# Mutating a minibinder against a PIN domain-containing protein

An arginine in a loop is the most distinctive residue of this site on the target, a PIN domain-containing protein from Actinomycetes. Facing it is a helical minibinder of 92 residues. Every structure and binding effect described here is computed, not measured.

Target sequence: MTDSKGQGQGKGQDKAEDKYPPARAIVLDDSAALALGAGNRMASRFVVEAEKDPTLRVYIPALCLAVAEADRAGVAEHIGSLPSVDITALDFAGASAVGKRLRGLSEEARTDPYEDGWSGTHALHLAMPSVEWPRGRPVLTGYPTRYKGTGVRTIQLER

Starting binder sequence: SVTFEKIEESLEVVQEVIEAIKASPDGKPTANNELLLEALFKALFKLLKLIDPNSEEYKEYVKEIYELLEAIKALPGGEEIEFVKKYLSKLN

Backbone model:
């Protein structure tokens, strides 16, 4: 199919400033953030592993954290205290991407920031391919069907 | 090199998406396919900025990117995709 790996090795050298440690990443959507806050073993294991292994990072989209807090008081404060968890703000690029996806949703889903449409599209945005993750980042979720057809990988959250 | 590795992997993923589209019932990109491909090309152009534009590697990657954009344009309905038009114009 392609043999570019061998050819890539022979393409010369680039600047050291482009080096990154091998990075593993996982995105926890609102269902996984809620489960983490409730002490779910699987979600907690990713957080504990990320504390021990700097090549793994846990990401929680801010809109997903907000939904989890709405469902259970204190979740956001607990998760915000975890050093290995990155709470990813909704920046300009994220707001633009989320807005584009929400355009196809019902007006009810678009006007309620706690519905799956807002939080799920923020998680989807974080999971999409990027410079740092050409294959994107998998989403830990209780609802894998939320991401069906999008091309992002999901990991089924276990009870 | 990490930059070259990221470019190579991104190109591989684009090819995989194109093949998946071709294997679909109508061979036509879905809205989700377009968003996925747009994210990949956005990343590719950011990575290209880190490479010497006079290098042979840069020239080879630009050629591959051009060929992939043309391949997407050739898919059923592909000529209507705005990011494809945008990125083709950036290469000229």
């Amino acid at each position: 199919m392609t043999d570019s790996k061998g050819q890539g090795q022979g393409k010369g050298q680039d600047k050291a400033e482009d080096k990154y440690p091998p990075a593993r990443a996982i995105v926890l959507d609102d269902s996984a953030a809620l489960a983490l806050g409730a002490g779910n073993r699987m979600a907690s294991r990713f957080v504990v592993e990320a504390e021990k292994d700097p090549t793994l990072r846990v990401y929680i989209p801010a809109l997903c954290l907000a939904v989890a807090e709405a469902d259970r008081a204190g979740v956001a404060e607990h998760i915000g205290s975890l050093p290995s968890v990155d709470i990813t703000a909704l920046d300009f690029a994220g707001a633009s991407a989320v807005g584009k996806r929400l355009r196809g949703l019902s007006e009810e889903a678009r006007t309620d920031p706690y519905e799956d449409g807002w939080s799920g599209t923020h998680a989807l945005h974080l999971a999409m391919p990027s410079v740092e993750w050409p294959r994107g980042r998998p989403v830990l979720t209780g609802y894998p069907t939320r991401y069906k057809g999008t091309g992002v990988r999901t990991i089924q959250l276990e009870r | 090199s990490v930059t070259f590795e990221k470019i190579e992997e991104s190109l591989e993923v684009v090819q995989e998406v194109i093949e998946a589209i071709k294997a679909s019932p109508d061979g036509k990109p879905t809205a989700n396919n377009e968003l996925l491909l747009e994210a990949l090309f956005k990343a590719l152009f950011k990575l290209l900025k880190l490479i010497d534009p006079n290098s042979e590697e840069y020239k080879e990657y630009v050629k591959e990117i051009y060929e992939l954009l043309e391949a997407i344009k050739a898919l059923p309905g592909g000529e209507e995709i705005e990011f494809v038009k945008k990125y083709l114009s950036k290469l000229n």

That arginine is Arg135. In the starting model, Glu9, Glu12 and Glu16 of the binder's helix 1 form salt bridges with it, and Val13 rests against it. Helix 2 lies along the target's loop from Met128 to Val131 and also reaches Arg101, Gly149 and Thr150. Each mutant is made from the current lead, the best design so far, beginning with this starting sequence.

## 1. Lys6Arg

With Lys6Arg installed, the design is predicted to be a superior binder. Lys6, in helix 1, lies against the target's Glu132 and Pro134 and hydrogen-bonds to the Glu132 backbone. Arginine keeps that packing but bonds to the backbone of Val131 instead, and the binder shifts on the target. Its longer reach may suit this pose, although the shift makes it hard to credit the new bond alone. This mutant becomes the current lead.

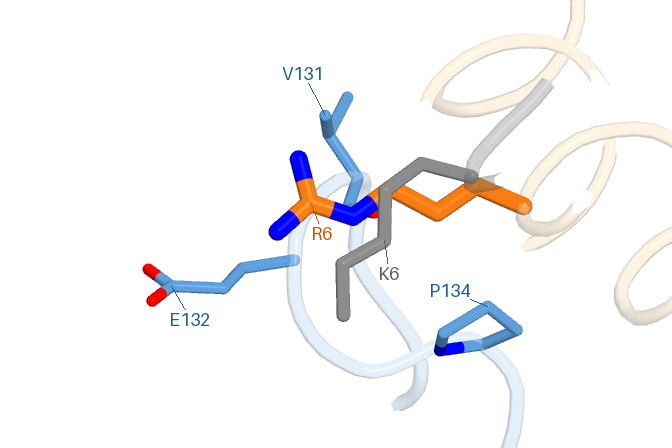
Lys6Arg, with the old side chain in gray, the new one in orange and the target's Val131, Glu132 and Pro134 in blue. In every panel, a dashed line is a polar contact in that particular model; some don't hold up in repeat predictions, and the text doesn't count them.

## 2. Arg6Glu

With Arg6Glu in place, the modelled binder engages the target far worse than the current lead does. No reliable arrangement of the complex emerges, so any explanation rests on the old contacts. Glutamate cannot donate a hydrogen bond to the target's backbone as arginine does, and it would put a negative charge beside the target's Glu132. Repulsion is a plausible cause, and Arg6 stays.

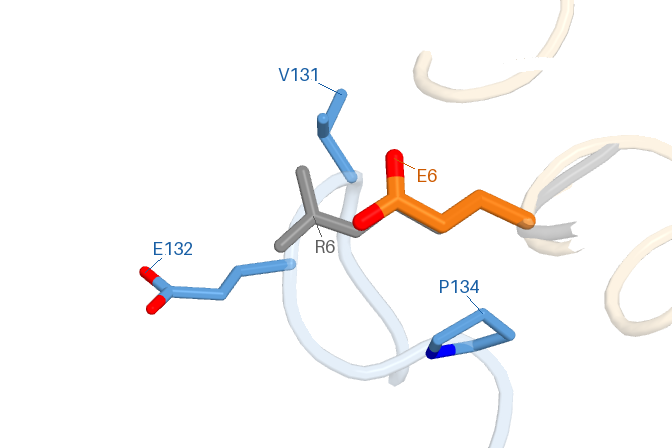
Arg6Glu laid onto the earlier design's pose, beside the target's Val131, Glu132 and Pro134.

## 3. Glu16Tyr

The Glu16Tyr mutant's computed affinity is far lower than the current lead's. Glu16, further along helix 1, pairs with the target's Arg135, whereas the tyrosine mutant cannot be placed with any certainty. A neutral ring cannot replace that salt bridge, and its bulk may add to the difficulty. Glu16 is kept.

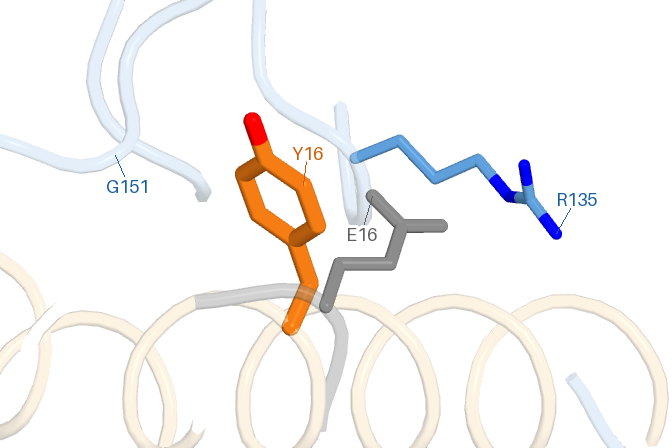
Glu16Tyr with the target's Arg135 and Gly151.

## 4. Lys46Leu

The Lys46Leu mutant is expected to bind much less tightly than the current lead. Lys46, in helix 2, rests on the target's Val131, and leucine does the same while the binder moves to a different pose. A hydrophobic side chain next to valine looks reasonable, and the contacts do not explain the loss. The mutation is dropped.

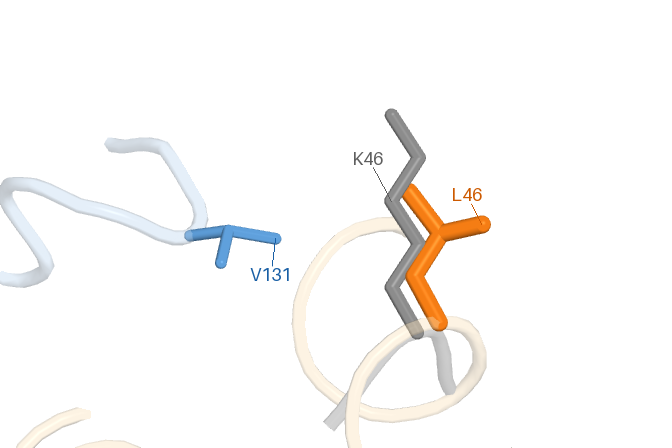
Lys46Leu beside the target's Val131.

## 5. Leu36Arg

Should Leu36Arg be made, recognition of the target is predicted to improve. Leu36, in helix 2, sits against the target's Met128 and Pro129. Arginine preserves this packing and extends to Gly151, touching it and hydrogen-bonding to its backbone. The hydrocarbon part of the side chain probably stands in for leucine while the polar tip finds a new partner.

The pose also adjusts, bringing the binder's Arg6 against Val131 and its Leu35 against Leu124 and Met128, so the benefit may be spread across the interface. Arg36 joins Arg6 in the current lead.

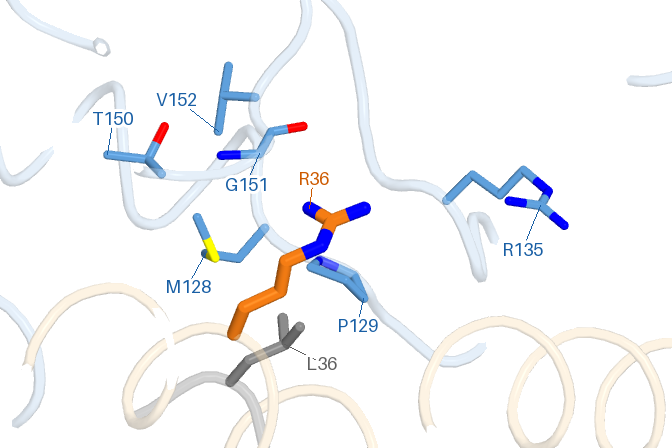
Leu36Arg among the target's Met128, Pro129, Arg135, Thr150, Gly151 and Val152.

## 6. Leu35Tyr, Lys46Gln and Glu60Lys

With Leu35Tyr, Lys46Gln and Glu60Lys installed together, the prediction is for a better binder than the current lead. In helix 2, Tyr35 retains leucine's contacts with the target's Leu124 and Met128 and also meets Arg101, whose flat guanidinium group is a common partner for aromatic rings. Gln46 lies against the target's Val131 as lysine did. Position 60, in helix 3, has no lasting contact with the target in either form.

The binder shifts, and its Ala39 loses touch with the target's Pro129. Tyrosine makes the most visible change, but the gain cannot be assigned to any single mutation. All three are carried forward.

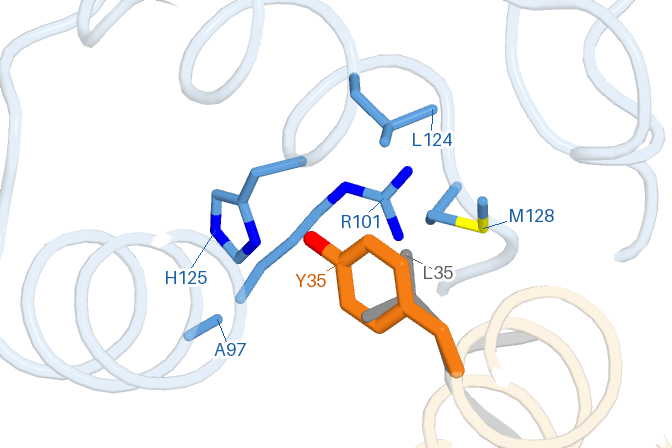
Leu35Tyr with the target's Ala97, Arg101, Leu124, His125 and Met128.

## 7. Leu40Gln

With Leu40Gln in place, predicted engagement of the target is worse than with the current lead. Glutamine maintains this helix 2 position's contact with the target's Pro129 and adds a hydrogen bond to the backbone of Pro134. That bond may not repay the cost of removing water from an amide and giving up leucine's nonpolar surface. Leu40 stays.

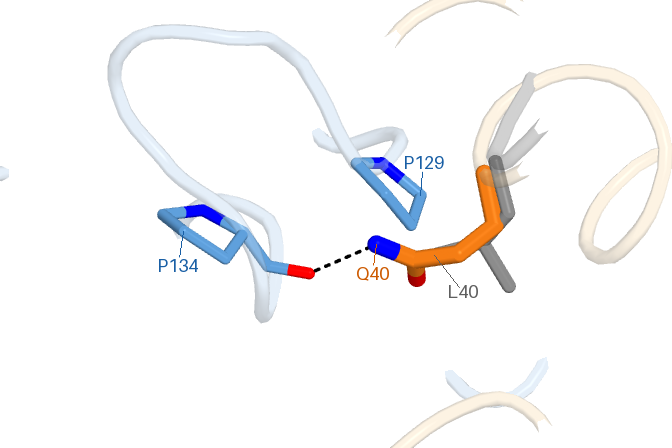
Leu40Gln beside the target's Pro129 and Pro134.

## 8. Glu16Gln

By computation, the Glu16Gln mutant's affinity falls far below that of the current lead. The salt bridge to the target's Arg135 gives way to a glancing contact, while the binder's Ala39 regains its contact with Pro129. Glutamine is nearly the size of glutamate but is neutral. Together with the tyrosine result, this points to negative charge as what position 16 supplies, and Glu16 is retained.

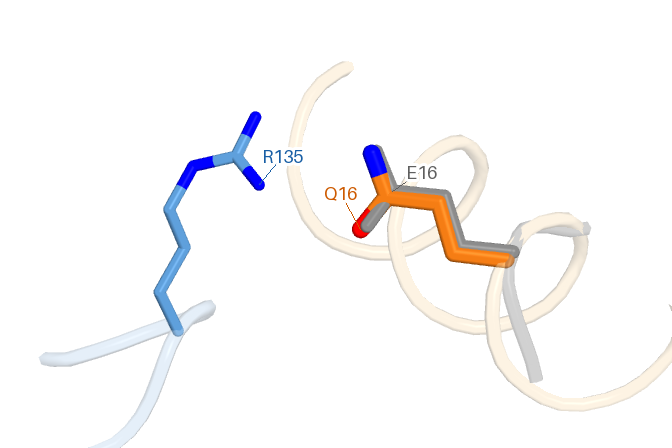
Glu16Gln with the target's Arg135.

## 9. Glu9Phe

The Glu9Phe mutant should, by prediction, bind far less tightly than the current lead. Glu9, in helix 1, nestles against the target's Pro134 and Arg135 and forms a salt bridge with the latter. Phenylalanine could in principle stack on either residue, yet no convincing complex results. The missing charge is a likely cause, and the lead is unchanged.

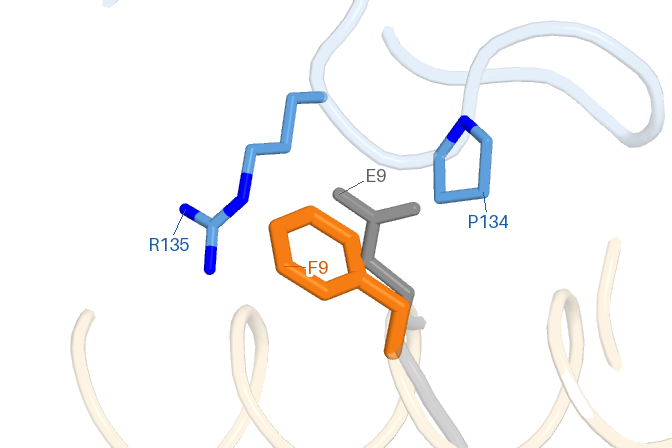
Glu9Phe superimposed on the earlier design's pose, with the target's Pro134 and Arg135.

## 10. Glu9Arg

Should Glu9Arg be made, recognition is expected to deteriorate sharply. The mutant's position on the target is too uncertain for new contacts to be read. Arginine removes the salt bridge and would set a positive charge next to the target's Arg135, probably turning attraction into repulsion. Glu9 stays.

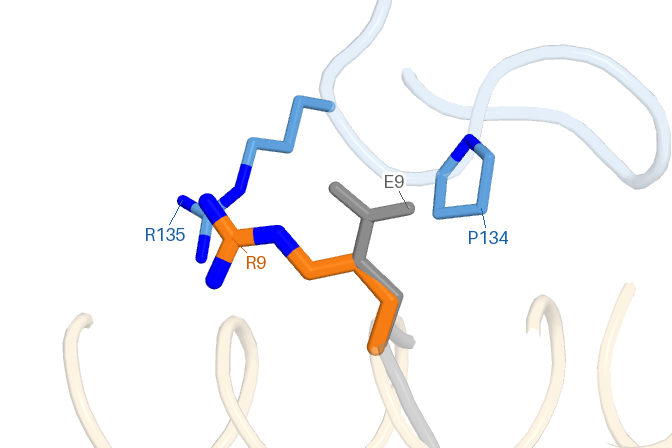
Glu9Arg laid onto the earlier design's pose, next to the target's Pro134 and Arg135.

## 11. Arg6Lys

With Arg6Lys installed, the design is modelled as roughly equivalent to the current lead. The restored lysine gives up contact with the target's Val131, returns its hydrogen bond to the Glu132 backbone, and still lies against Glu132 and Pro134. Arginine's earlier advantage therefore seems to depend on the rest of the binder, which has since changed. Either positive residue serves here, and the lead keeps Arg6.

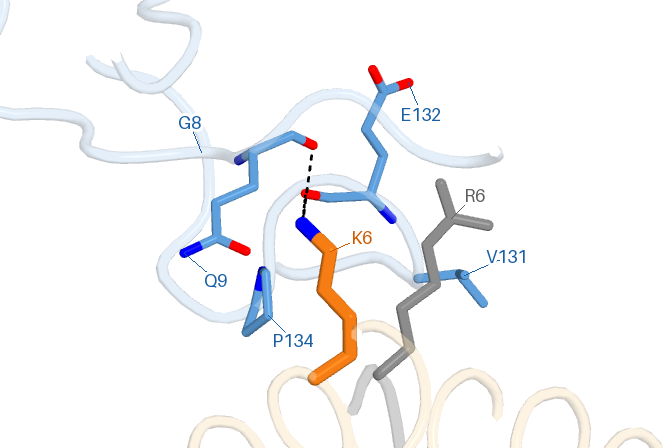
Arg6Lys with the target's Gly8, Gln9, Val131, Glu132 and Pro134.

## 12. Glu9Tyr

With Glu9Tyr in place, the target is predicted to be engaged far more poorly than by the current lead. Glutamate's packing against the target's Pro134 and its salt bridge to Arg135 give way to a complex with no dependable pose. Tyrosine offers a hydroxyl but, like phenylalanine and arginine, lacks a negative charge. All three are also larger than glutamate, so crowding may contribute. The mutation is set aside.

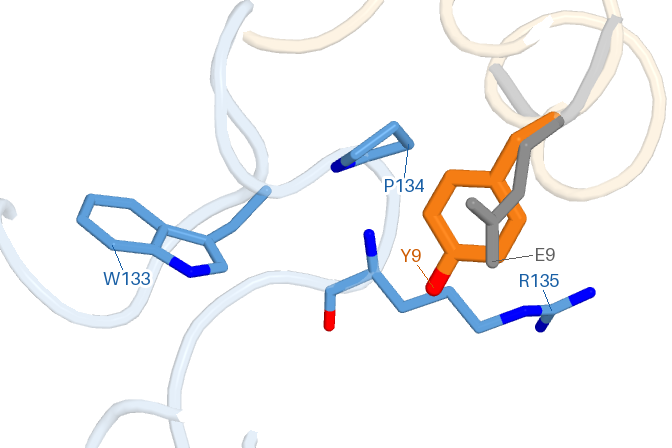
Glu9Tyr overlaid on the earlier design's pose, with the target's Trp133, Pro134 and Arg135.

## 13. Tyr35Asn

The Tyr35Asn mutant's predicted affinity is much lower than the current lead's. Tyr35 spans the target's Arg101, Leu124 and Met128, whereas the asparagine mutant has no well-defined placement. Asparagine is probably too short and polar to cover a patch that both leucine and tyrosine reach. Tyr35 remains.

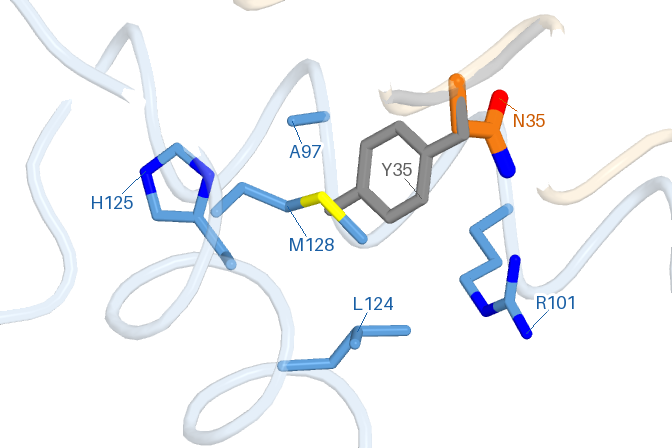
Tyr35Asn laid onto the earlier design's pose, among the target's Ala97, Arg101, Leu124, His125 and Met128.

## 14. Ser10Gly

The Ser10Gly mutant is expected to bind about as well as the current lead. Serine and glycine alike only graze the target's Pro134 from helix 1. The binder's Arg6 loses its hydrogen bond to the Val131 backbone without evident cost, another sign that this bond is dispensable. The lead keeps Ser10.

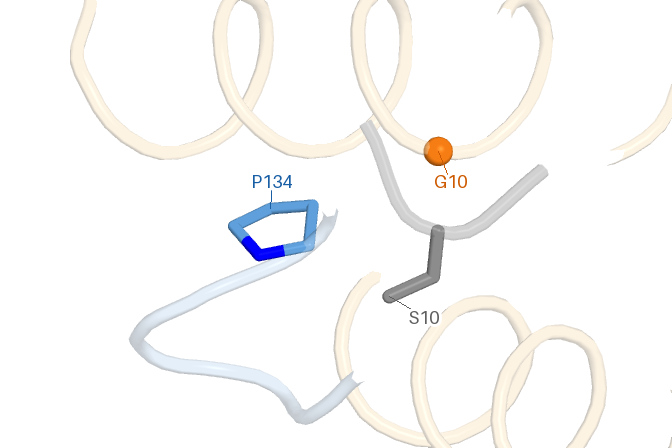
Ser10Gly beside the target's Pro134.

## 15. Ala43Met

Should Ala43Met be made, computed recognition of the target deteriorates greatly. Ala43, in helix 2, fits against the target's Ser130 and Val131, and with methionine no trustworthy pose is found. The longer side chain likely lacks room where helix and loop approach closely. Ala43 is kept.

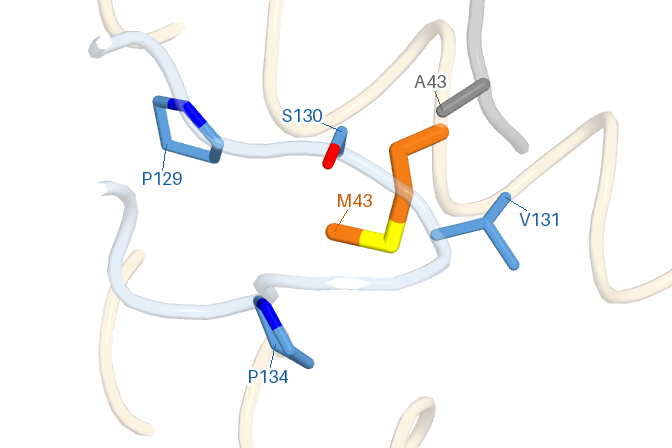
Ala43Met superimposed on the earlier design's pose, with the target's Pro129, Ser130, Val131 and Pro134.

## The resulting design

The best design overall is mutant 6, which carries Lys6Arg, Leu35Tyr, Leu36Arg, Lys46Gln and Glu60Lys. It is predicted to bind far better than the starting design, and its interface is modelled with confidence.

Final binder sequence: SVTFERIEESLEVVQEVIEAIKASPDGKPTANNEYRLEALFKALFQLLKLIDPNSEEYKKYVKEIYELLEAIKALPGGEEIEFVKKYLSKLN

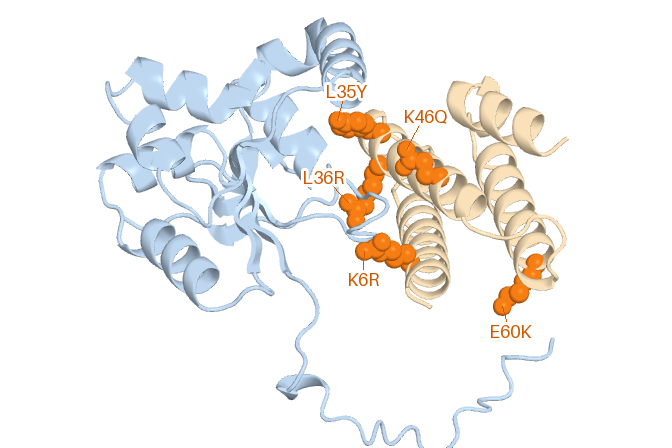
The whole final complex, with the target in pale blue, the binder in pale orange and the side chains that differ from the start as orange spheres.

## What this target wants from a binder

On helix 1, the predictions favor an acidic face around the target's Arg135. Glu9 and Glu16 tolerate none of the replacements tried, while Glu12 and Val13 meet the same arginine but are untested. Position 6 favors arginine or lysine beside the target's Glu132.

On helix 2, they favor a large side chain such as tyrosine at position 35, covering the target's Arg101, Leu124 and Met128, and an arginine at 36 that reaches the Gly151 backbone. Nonpolar leucine suits position 40, and small alanine suits 43. Position 46 accommodates lysine or glutamine, although glutamine is seen only alongside other mutations. The binder's Asn32 and Leu47 complete the interface and are not varied.

The predictions argue against removing the negative charge at binder position 9 or 16, and against glutamate at 6, a short polar residue at 35, added bulk at 43 or leucine at 46. They also disfavor glutamine at 40, where an extra hydrogen bond comes with weaker predicted binding.